# Mutating an antibody Fv against a Rieske domain protein

An asparagine on a target loop lay against two tyrosines of the starting antibody's light chain and hydrogen-bonded to that chain's backbone. Beside it, the heavy chain covered a largely hydrophobic patch. The target was a Rieske domain-containing protein from Sphingobacteriaceae.

Target sequence: MRKLAAVVLLSICIISCGKQRDVVPYVRVNRIIQKSDIRFSEGTGVIFENGIGVAGIIVYRRPDGNYVAYDQCSSYQPEKLCKVVLDNTGLQVEDPCSGSKFLLFDGSVVKGPAERMLRQYTVVETQYEIQITN

Starting design: VH: EVQLVQSGAEVKKPGESLKISCKGSGYTETYYLIGWVRQMPGKGLEWMGMILFHVGFIRYSPSFQGQVTISADKSITTAYLQWSSLKASDTAMYYCARRELADDHEDLAPWGQGTLVTVSS VL: DIVMTQTPLSSPVTLGQPASISCRSSQSLLYQNVDDYLSWLQQRPGQPPRLLIYKASNRFSGVPDRFSGSGAGTDFTLKISRVEAEDVGVYYCMQSVVQPDTFGGGTKVEIK

The predicted pose of the binder on its target:
Amino acid sequence: MRKLAAVVLLSICIISCGKQRDVVPYVRVNRIIQKSDIRFSEGTGVIFENGIGVAGIIVYRRPDGNYVAYDQCSSYQPEKLCKVVLDNTGLQVEDPCSGSKFLLFDGSVVKGPAERMLRQYTVVETQYEIQITN
Amino acid sequence: EVQLVQSGAEVKKPGESLKISCKGSGYTETYYLIGWVRQMPGKGLEWMGMILFHVGFIRYSPSFQGQVTISADKSITTAYLQWSSLKASDTAMYYCARRELADDHEDLAPWGQGTLVTVSS
Amino acid sequence: DIVMTQTPLSSPVTLGQPASISCRSSQSLLYQNVDDYLSWLQQRPGQPPRLLIYKASNRFSGVPDRFSGSGAGTDFTLKISRVEAEDVGVYYCMQSVVQPDTFGGGTKVEIK
Repeated sequence: MRKLAAVVLLSICIISCGKQRDVVPYVRVNRIIQKSDIRFSEGTGVIFENGIGVAGIIVYRRPDGNYVAYDQCSSYQPEKLCKVVLDNTGLQVEDPCSGSKFLLFDGSVVKGPAERMLRQYTVVETQYEIQITN
Repeated sequence: EVQLVQSGAEVKKPGESLKISCKGSGYTETYYLIGWVRQMPGKGLEWMGMILFHVGFIRYSPSFQGQVTISADKSITTAYLQWSSLKASDTAMYYCARRELADDHEDLAPWGQGTLVTVSS
Repeated sequence: DIVMTQTPLSSPVTLGQPASISCRSSQSLLYQNVDDYLSWLQQRPGQPPRLLIYKASNRFSGVPDRFSGSGAGTDFTLKISRVEAEDVGVYYCMQSVVQPDTFGGGTKVEIK
């Protein structure tokens, strides 16, 4: 009984850990952008750059003046590499493959089926630049 | 079902401060905006601004930036609209409305009943 | 700001007859070649506004099917197929594609 219960408990942990395949994988990112970049002044203050990270990066200057950065890859079935797109409100992005929605302010899930936030990158600020890194 | 209940009518003099409220009930755990709309007597609707309730992000329409303060108290599911110094031209009906970000209809539903603000000497 | 222009300003209608309200925007409301972000609101006398139509043509939950929306780009129409007494009020279009969101000036529907 104890040995069977331990095997069942271990199997449950393995099943829970198996959900790690629904996670946007790690890719090294090191991108420097000037705070004066005109793309922060145009539109909603969001920059989409391809060719960096898993499916590209998003860099957002929030109205409070803080910068946040994410991967463009949806957290839903991330192996499919579906890129999120900005919606009409300018407050969120949508995964067009699944209909999942994510808030630009902090990357949180607004609407499923996604259950995890967007992959967030670290933003390090200096006087004139930001560095997006992980 | 979500409902929005606004504070009662106000009669004020120019130069006085005012804070009116919009309390939500029947709340569900979803991302939403609470927006404020002005309707001057005999006029149409004007979007004043909105607050993304759970994170406190505020977006003002340009003509209202610096004229009013939008805020919220998450612990009592209440949004506020506030003036530091009222003018006679602030006489109007003020509505709050909820906008769901998750739904395809990001538009305003439900609405509060309105708060009539009268500013006169 | 996107300017929203409604016509007519007032629409007196005989009970049971159709009504048609036009809304024009100063810019296209089509977002990323997918949807037109145009809404119609109804404000009955002494009441707050309520949502009727979203994304140009979709009826909001609980809205009678005598209300229909059509149009695209910059030209939109709200139709009431058979006006009833409870349809008296002011109707507004609203765009939500370019901040700030803006309303039309309103169209008053009344029984003659």

All structures were predicted, and every effect came from comparing modelled interfaces, not from measurement. H: and L: mark the heavy and light chains; unprefixed residues belong to the target. Numbering is sequential along each chain. Each mutant was built on and compared with the baseline, the best design so far.

## Mutant 1

Y to V at position H:31 accompanied F to P at H:57. The tyrosine had packed against L103, V109 and V110 and hydrogen-bonded to S108; the phenylalanine had covered P63 and L91.

Predicted affinity decreased. H:V31 only grazed V110, while H:P57 met P63 and F105 but left L91. Lost aromatic packing may have outweighed a new salt bridge between H:D104 and K111.

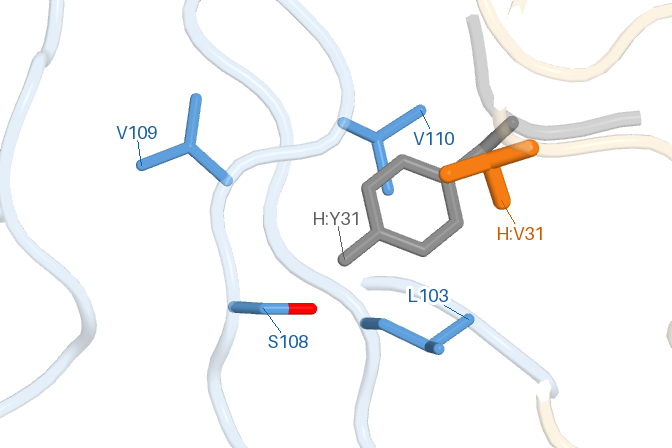
Y to V at H:31, with the old side chain gray, the new orange, and target L103, S108, V109 and V110 blue. The close-ups each come from a single predicted structure, whose polar contacts are dashed; some don't hold up in repeat predictions, and the text doesn't count them.

## Mutant 2

L to Q at position H:101 came with D to W at H:104. The leucine had rested on Q92, its backbone hydrogen-bonding to Q92 and K101; the aspartate had no stable contact.

The predicted effect was strongly negative. No reliable binding pose emerged, leaving the cause unresolved.

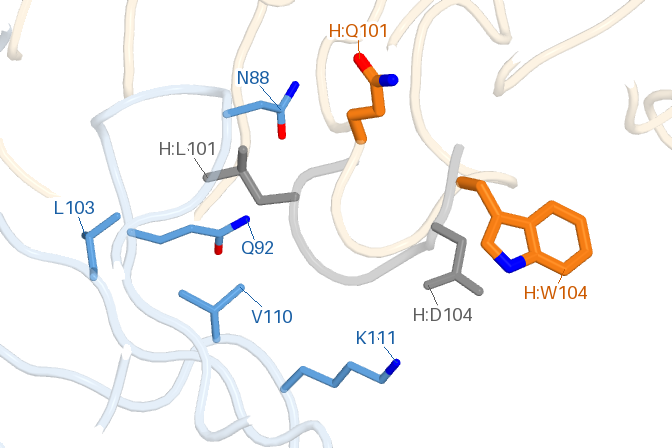
L to Q at H:101 and D to W at H:104, overlaid on the baseline pose near Q92 and K111.

## Mutant 3

The mutations were L to I at position H:52, which contacted L103, and Y to F at L:31, which lay along L86, D87 and N88 and hydrogen-bonded to the L86 and D87 backbone.

Predicted affinity was far lower, and the pose uncertain. Phenylalanine lacks tyrosine's hydrogen-bonding hydroxyl, a plausible cause that was not isolated.

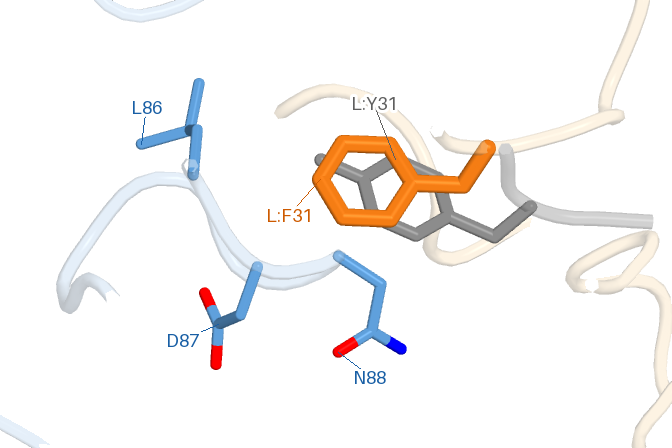
Y to F at L:31, beside L86, D87 and N88.

## Mutant 4

L to I at position H:33 was paired with Q to Y at L:99. The leucine had packed against L91; the glutamine had brushed T89.

The pair was computed to be favorable and became the baseline. Yet H:I33 only grazed L91, L:Y99 had no consistent partner, and H:R59 lost its hydrogen bond to the T89 backbone. These contacts did not explain the gain.

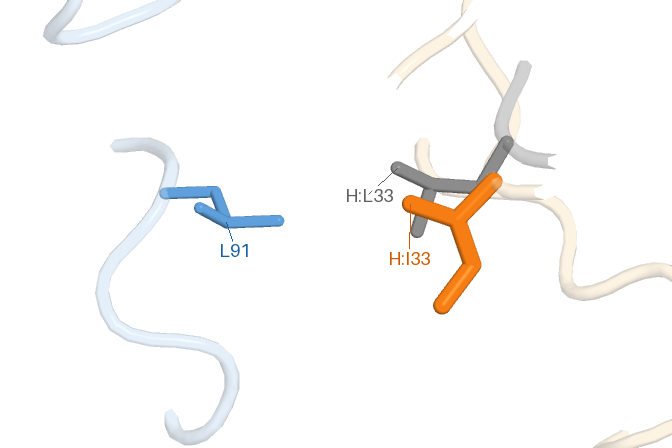
L to I at H:33, beside L91.

## Mutant 5

N to L at position L:33 and D to Y at L:101 replaced residues without lasting target contacts.

Predicted affinity was lower. L:L33 stayed free, L:Y101 skimmed N88 and T89, and hydrogen bonds appeared from H:R59 to the G43 backbone and from H:R99 to N88, leaving the decline unexplained.

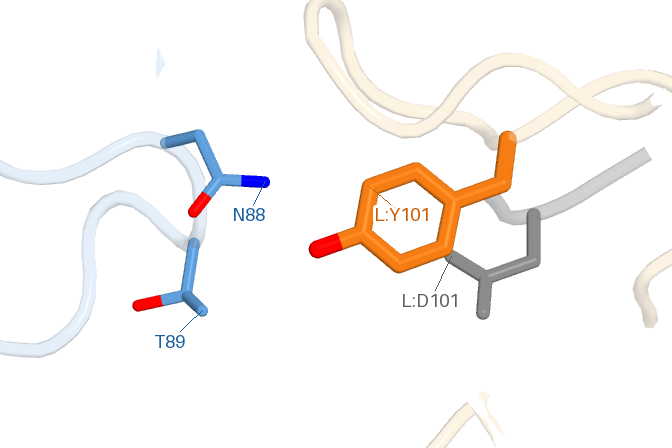
D to Y at L:101, near N88 and T89.

## Mutant 6

Y to T at position H:31 joined I to T at H:33. The tyrosine had engaged L103, V110 and S108; the isoleucine had lightly touched L91.

Predicted affinity was essentially unchanged, so the baseline stayed. H:T31 kept only V110, and H:T33 grazed L91. A new salt bridge from H:E106 to K101 perhaps compensated, despite the like charge of nearby D87.

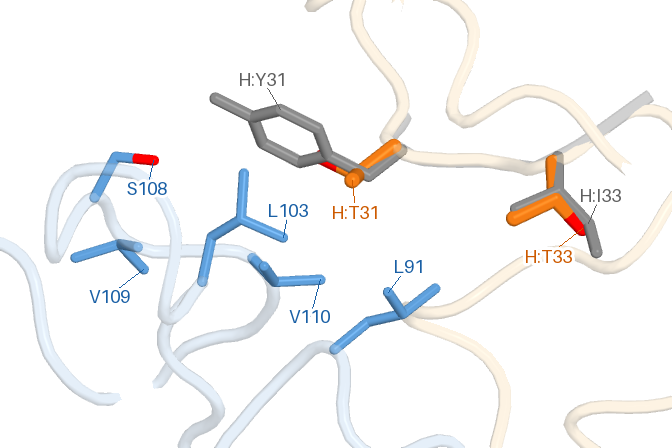
Y to T at H:31 and I to T at H:33, with L91, L103, S108 and V110.

## Mutant 7

This mutant combined A to W at position H:102, whose backbone hydrogen-bonded to K101, with Y to N at L:37, which leaned on N88.

It was expected to reduce affinity sharply and could not be placed reliably. Crowding by tryptophan or lost cover over N88 may have contributed.

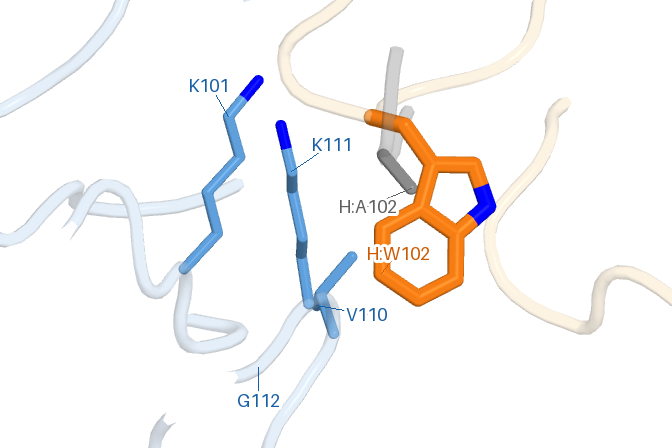
A to W at H:102, overlaid on the baseline pose near K101, V110 and K111.

## Mutant 8

V to I at position H:55 accompanied L to M at H:101. The valine had contacted F105; the leucine's backbone had hydrogen-bonded to Q92.

Predicted affinity decreased greatly. Both contacts survived, and packing was added by H:I55 on L103 and H:M101 on Q92, so the contacts offered no explanation.

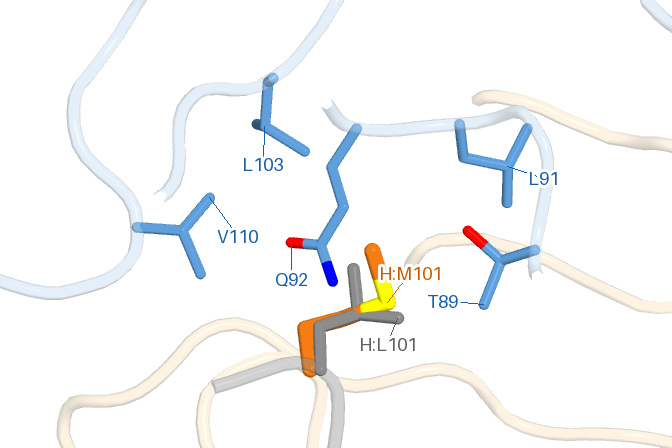
L to M at H:101, among L91, Q92 and L103.

## Mutant 9

R to S at position H:59 and D to W at H:104 replaced residues that grazed T89 and K101, respectively.

The combination was computed to be highly unfavorable, with no dependable pose. Mutant 2 shared this tryptophan, suggesting, without proving, that bulk suited H:104 poorly.

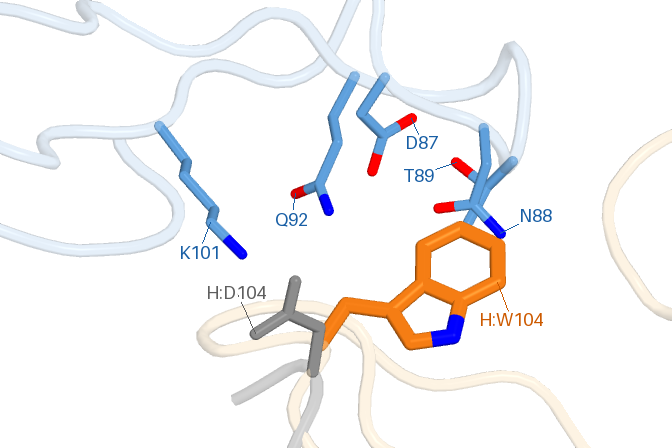
D to W at H:104, overlaid on the baseline pose near D87, Q92 and K101.

## Mutant 10

L to F at position H:101 came with Y to N at L:31. The leucine's backbone had bonded to Q92, and the tyrosine had lined the loop from L86 to N88.

Predicted affinity was much lower, and placement doubtful. Asparagine may have been too short to replace tyrosine, or phenylalanine ill-shaped for H:101.

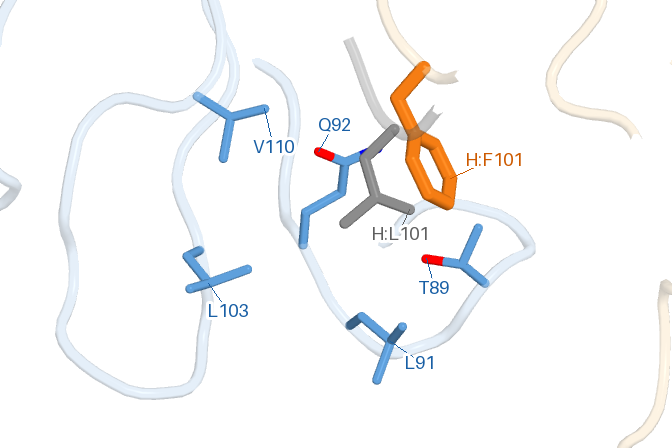
L to F at H:101, overlaid on the baseline pose near L91, Q92 and L103.

## Mutant 11

Q to Y at position L:32 joined S to T at L:96. The glutamine had hydrogen-bonded to the L86 backbone, and the serine's backbone to N88.

A large negative effect was predicted. L:T96 kept its bond and H:D104 gained a salt bridge to K111, but L:Y32 exchanged the L86 bond for packing against V85, possibly a poor trade.

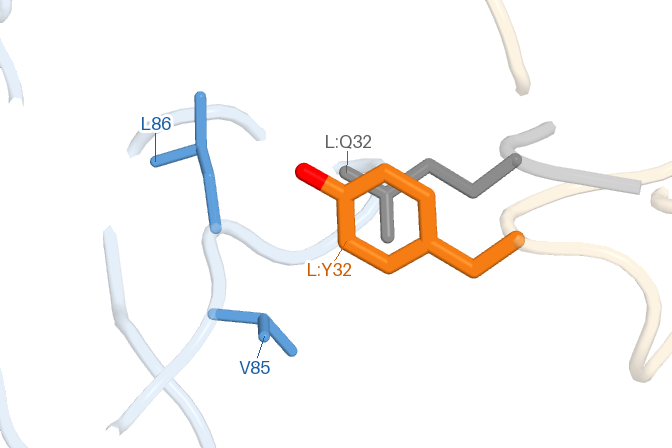
Q to Y at L:32, beside V85 and L86.

## Mutant 12

The mutations were D to E at position H:104, which brushed K101, and Q to F at L:32, which bonded to the L86 backbone.

Predicted affinity decreased steeply, and the pose was unresolved. Phenylalanine's side chain cannot make glutamine's hydrogen bond, so the inference from mutant 11 fitted here too.

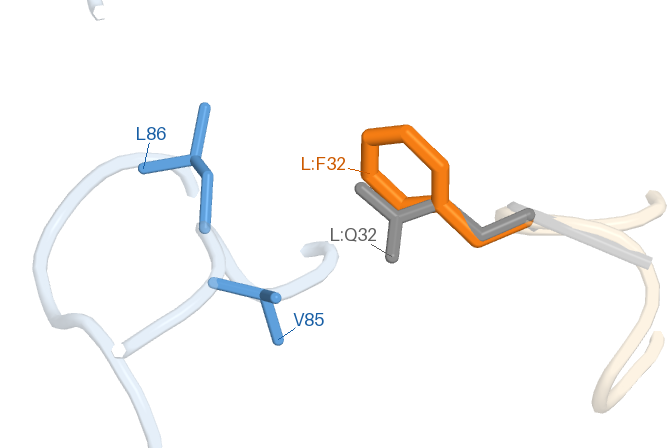
Q to F at L:32, overlaid on the baseline pose beside V85 and L86.

## Mutant 13

L to W at position H:101 was paired with D to E at H:104. The original residues had made a backbone bond to Q92 and a glancing contact with K101, respectively.

The pair was expected to reduce affinity severely and gave no trustworthy pose. Larger side chains may have distorted CDR-H3.

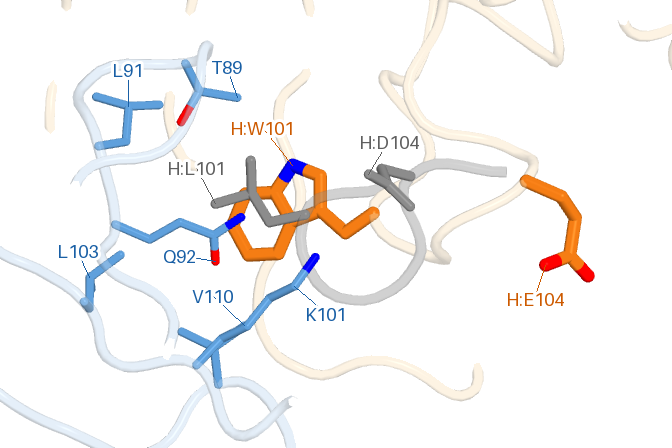
L to W at H:101 and D to E at H:104, overlaid on the baseline pose near Q92 and K101.

## Mutant 14

Y to S at position L:37 accompanied V to I at L:97. The tyrosine had packed against N88, which the valine just reached.

The predicted effect was strongly negative, with the binding geometry uncertain. As in mutant 7, a small polar residue replaced the ring at N88, hinting that this packing mattered.

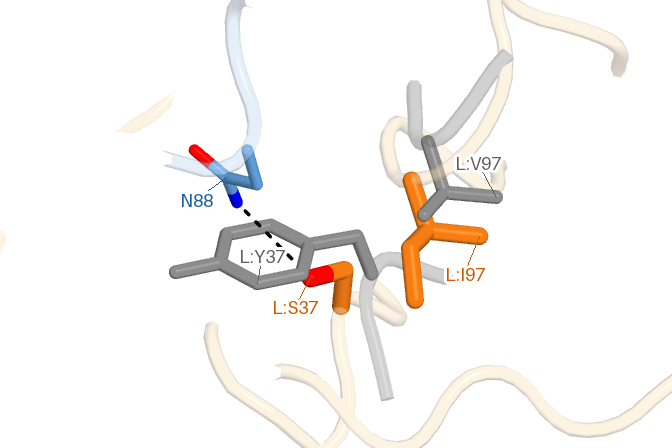
Y to S at L:37 and V to I at L:97, around N88.

## Mutant 15

F to P at position H:53 joined V to T at H:55. The phenylalanine had no persistent target contact; the valine had rested on F105.

Predicted affinity increased greatly, and this became the baseline. H:P53 also lacked a steady contact, while H:T55 packed against L103 and F105. H:L52 shifted from L103 to L91, H:F57 exchanged F105 for T44, and H:I33 gained T89. Proline restricts the backbone and may have reshaped CDR-H2, while threonine kept valine's size, but neither mutation was tested alone.

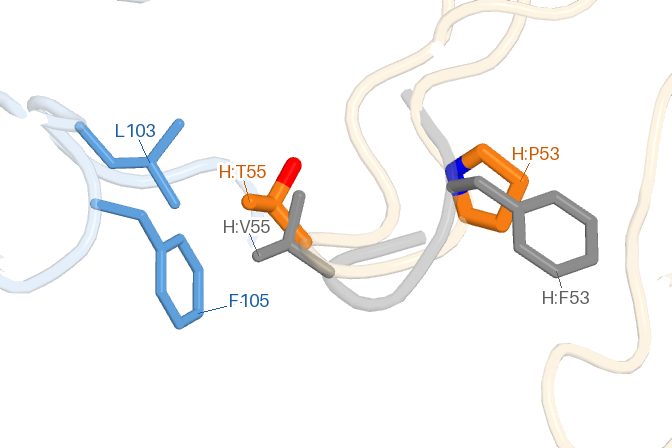
F to P at H:53 and V to T at H:55 near L103 and F105, with the old binder overlaid on the new pose.

## Mutant 16

G to W at position H:56 came with D to W at H:103. The glycine had skimmed P63; the aspartate's backbone had hydrogen-bonded to K101.

This was computed to be very unfavorable. The tryptophans merely grazed those same partners, and the backbone bond vanished, perhaps because their bulk disturbed the loops.

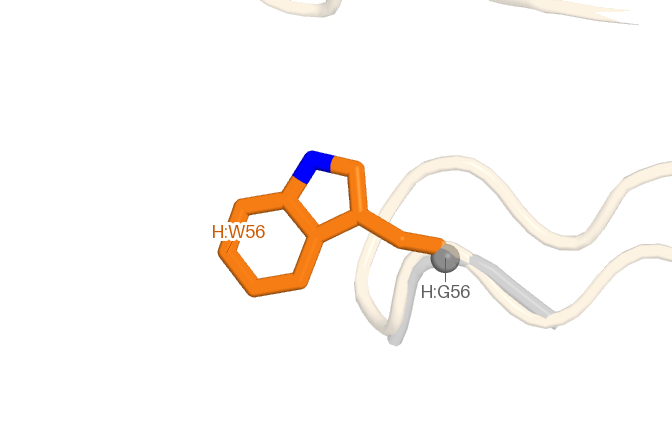
G to W at H:56, with no target residue near enough to draw.

## Mutant 17

I to Q at position H:33 accompanied L to Q at H:101. The isoleucine had contacted T89; the leucine had packed against Q92, its backbone bonding to Q92 and K101.

Predicted affinity was far lower, with no credible pose. Polar amides may have replaced the aliphatic packing poorly. Since threonine at H:33 was tolerated in mutant 6, H:101 seemed the likelier cause.

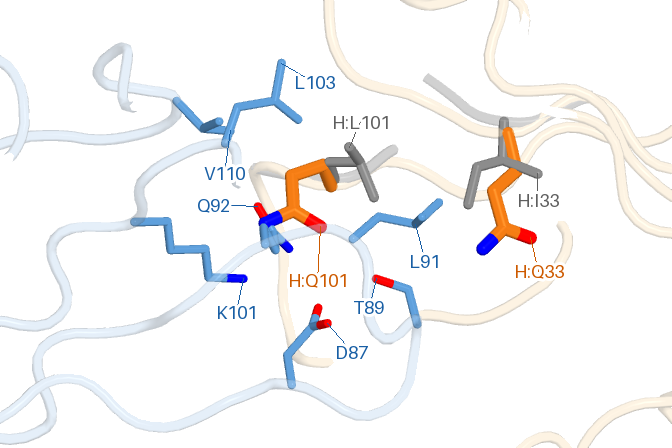
I to Q at H:33 and L to Q at H:101, overlaid on the baseline pose near T89, Q92 and K101.

## Final design and target preferences

Mutant 15 was the best design, with predicted affinity far higher than at the start and a confidently modelled interface. It carried L to I at H:33, F to P at H:53, V to T at H:55 and Q to Y at L:99.

Final sequence: VH: EVQLVQSGAEVKKPGESLKISCKGSGYTETYYIIGWVRQMPGKGLEWMGMILPHTGFIRYSPSFQGQVTISADKSITTAYLQWSSLKASDTAMYYCARRELADDHEDLAPWGQGTLVTVSS VL: DIVMTQTPLSSPVTLGQPASISCRSSQSLLYQNVDDYLSWLQQRPGQPPRLLIYKASNRFSGVPDRFSGSGAGTDFTLKISRVEAEDVGVYYCMQSVVYPDTFGGGTKVEIK

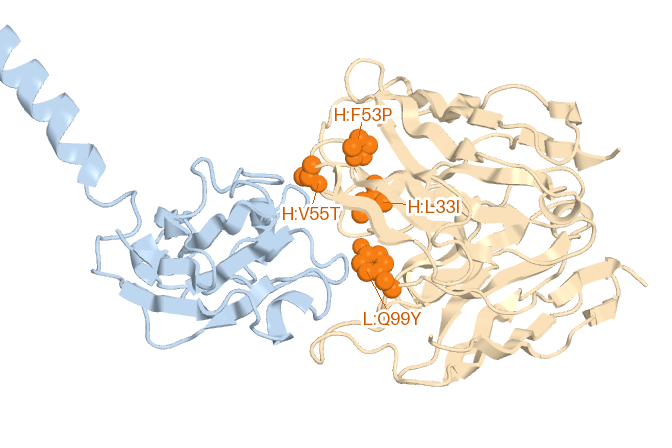
The final complex, with the target pale blue, the binder pale orange and mutated side chains as orange spheres.

Along the loop from L86 to T89, the predictions favored tyrosine rings and hydrogen bonds to the target backbone. L:Y31 and L:Q32 supplied such bonds, as did L:Y99 at T89 in the final model, while L:Y37 and the L:S96 backbone held N88.

Across P63, L91, L103, F105 and V110, they favored packing by H:L52, H:F57, compact H:T55 and the seemingly more replaceable H:Y31, with H:P53 possibly shaping CDR-H2. In CDR-H3, they favored leucine at H:101 and backbone bonds to Q92 and K101. Acidic H:D104 and H:E106 paired with K111 and K101, although each also lay near a target acid.

The predictions argued against replacing H:L101, L:Y31 or L:Y37, placing aromatics at L:32, or adding tryptophan to CDR-H3. Because every mutant carried paired mutations, these preferences for individual positions remained inferences.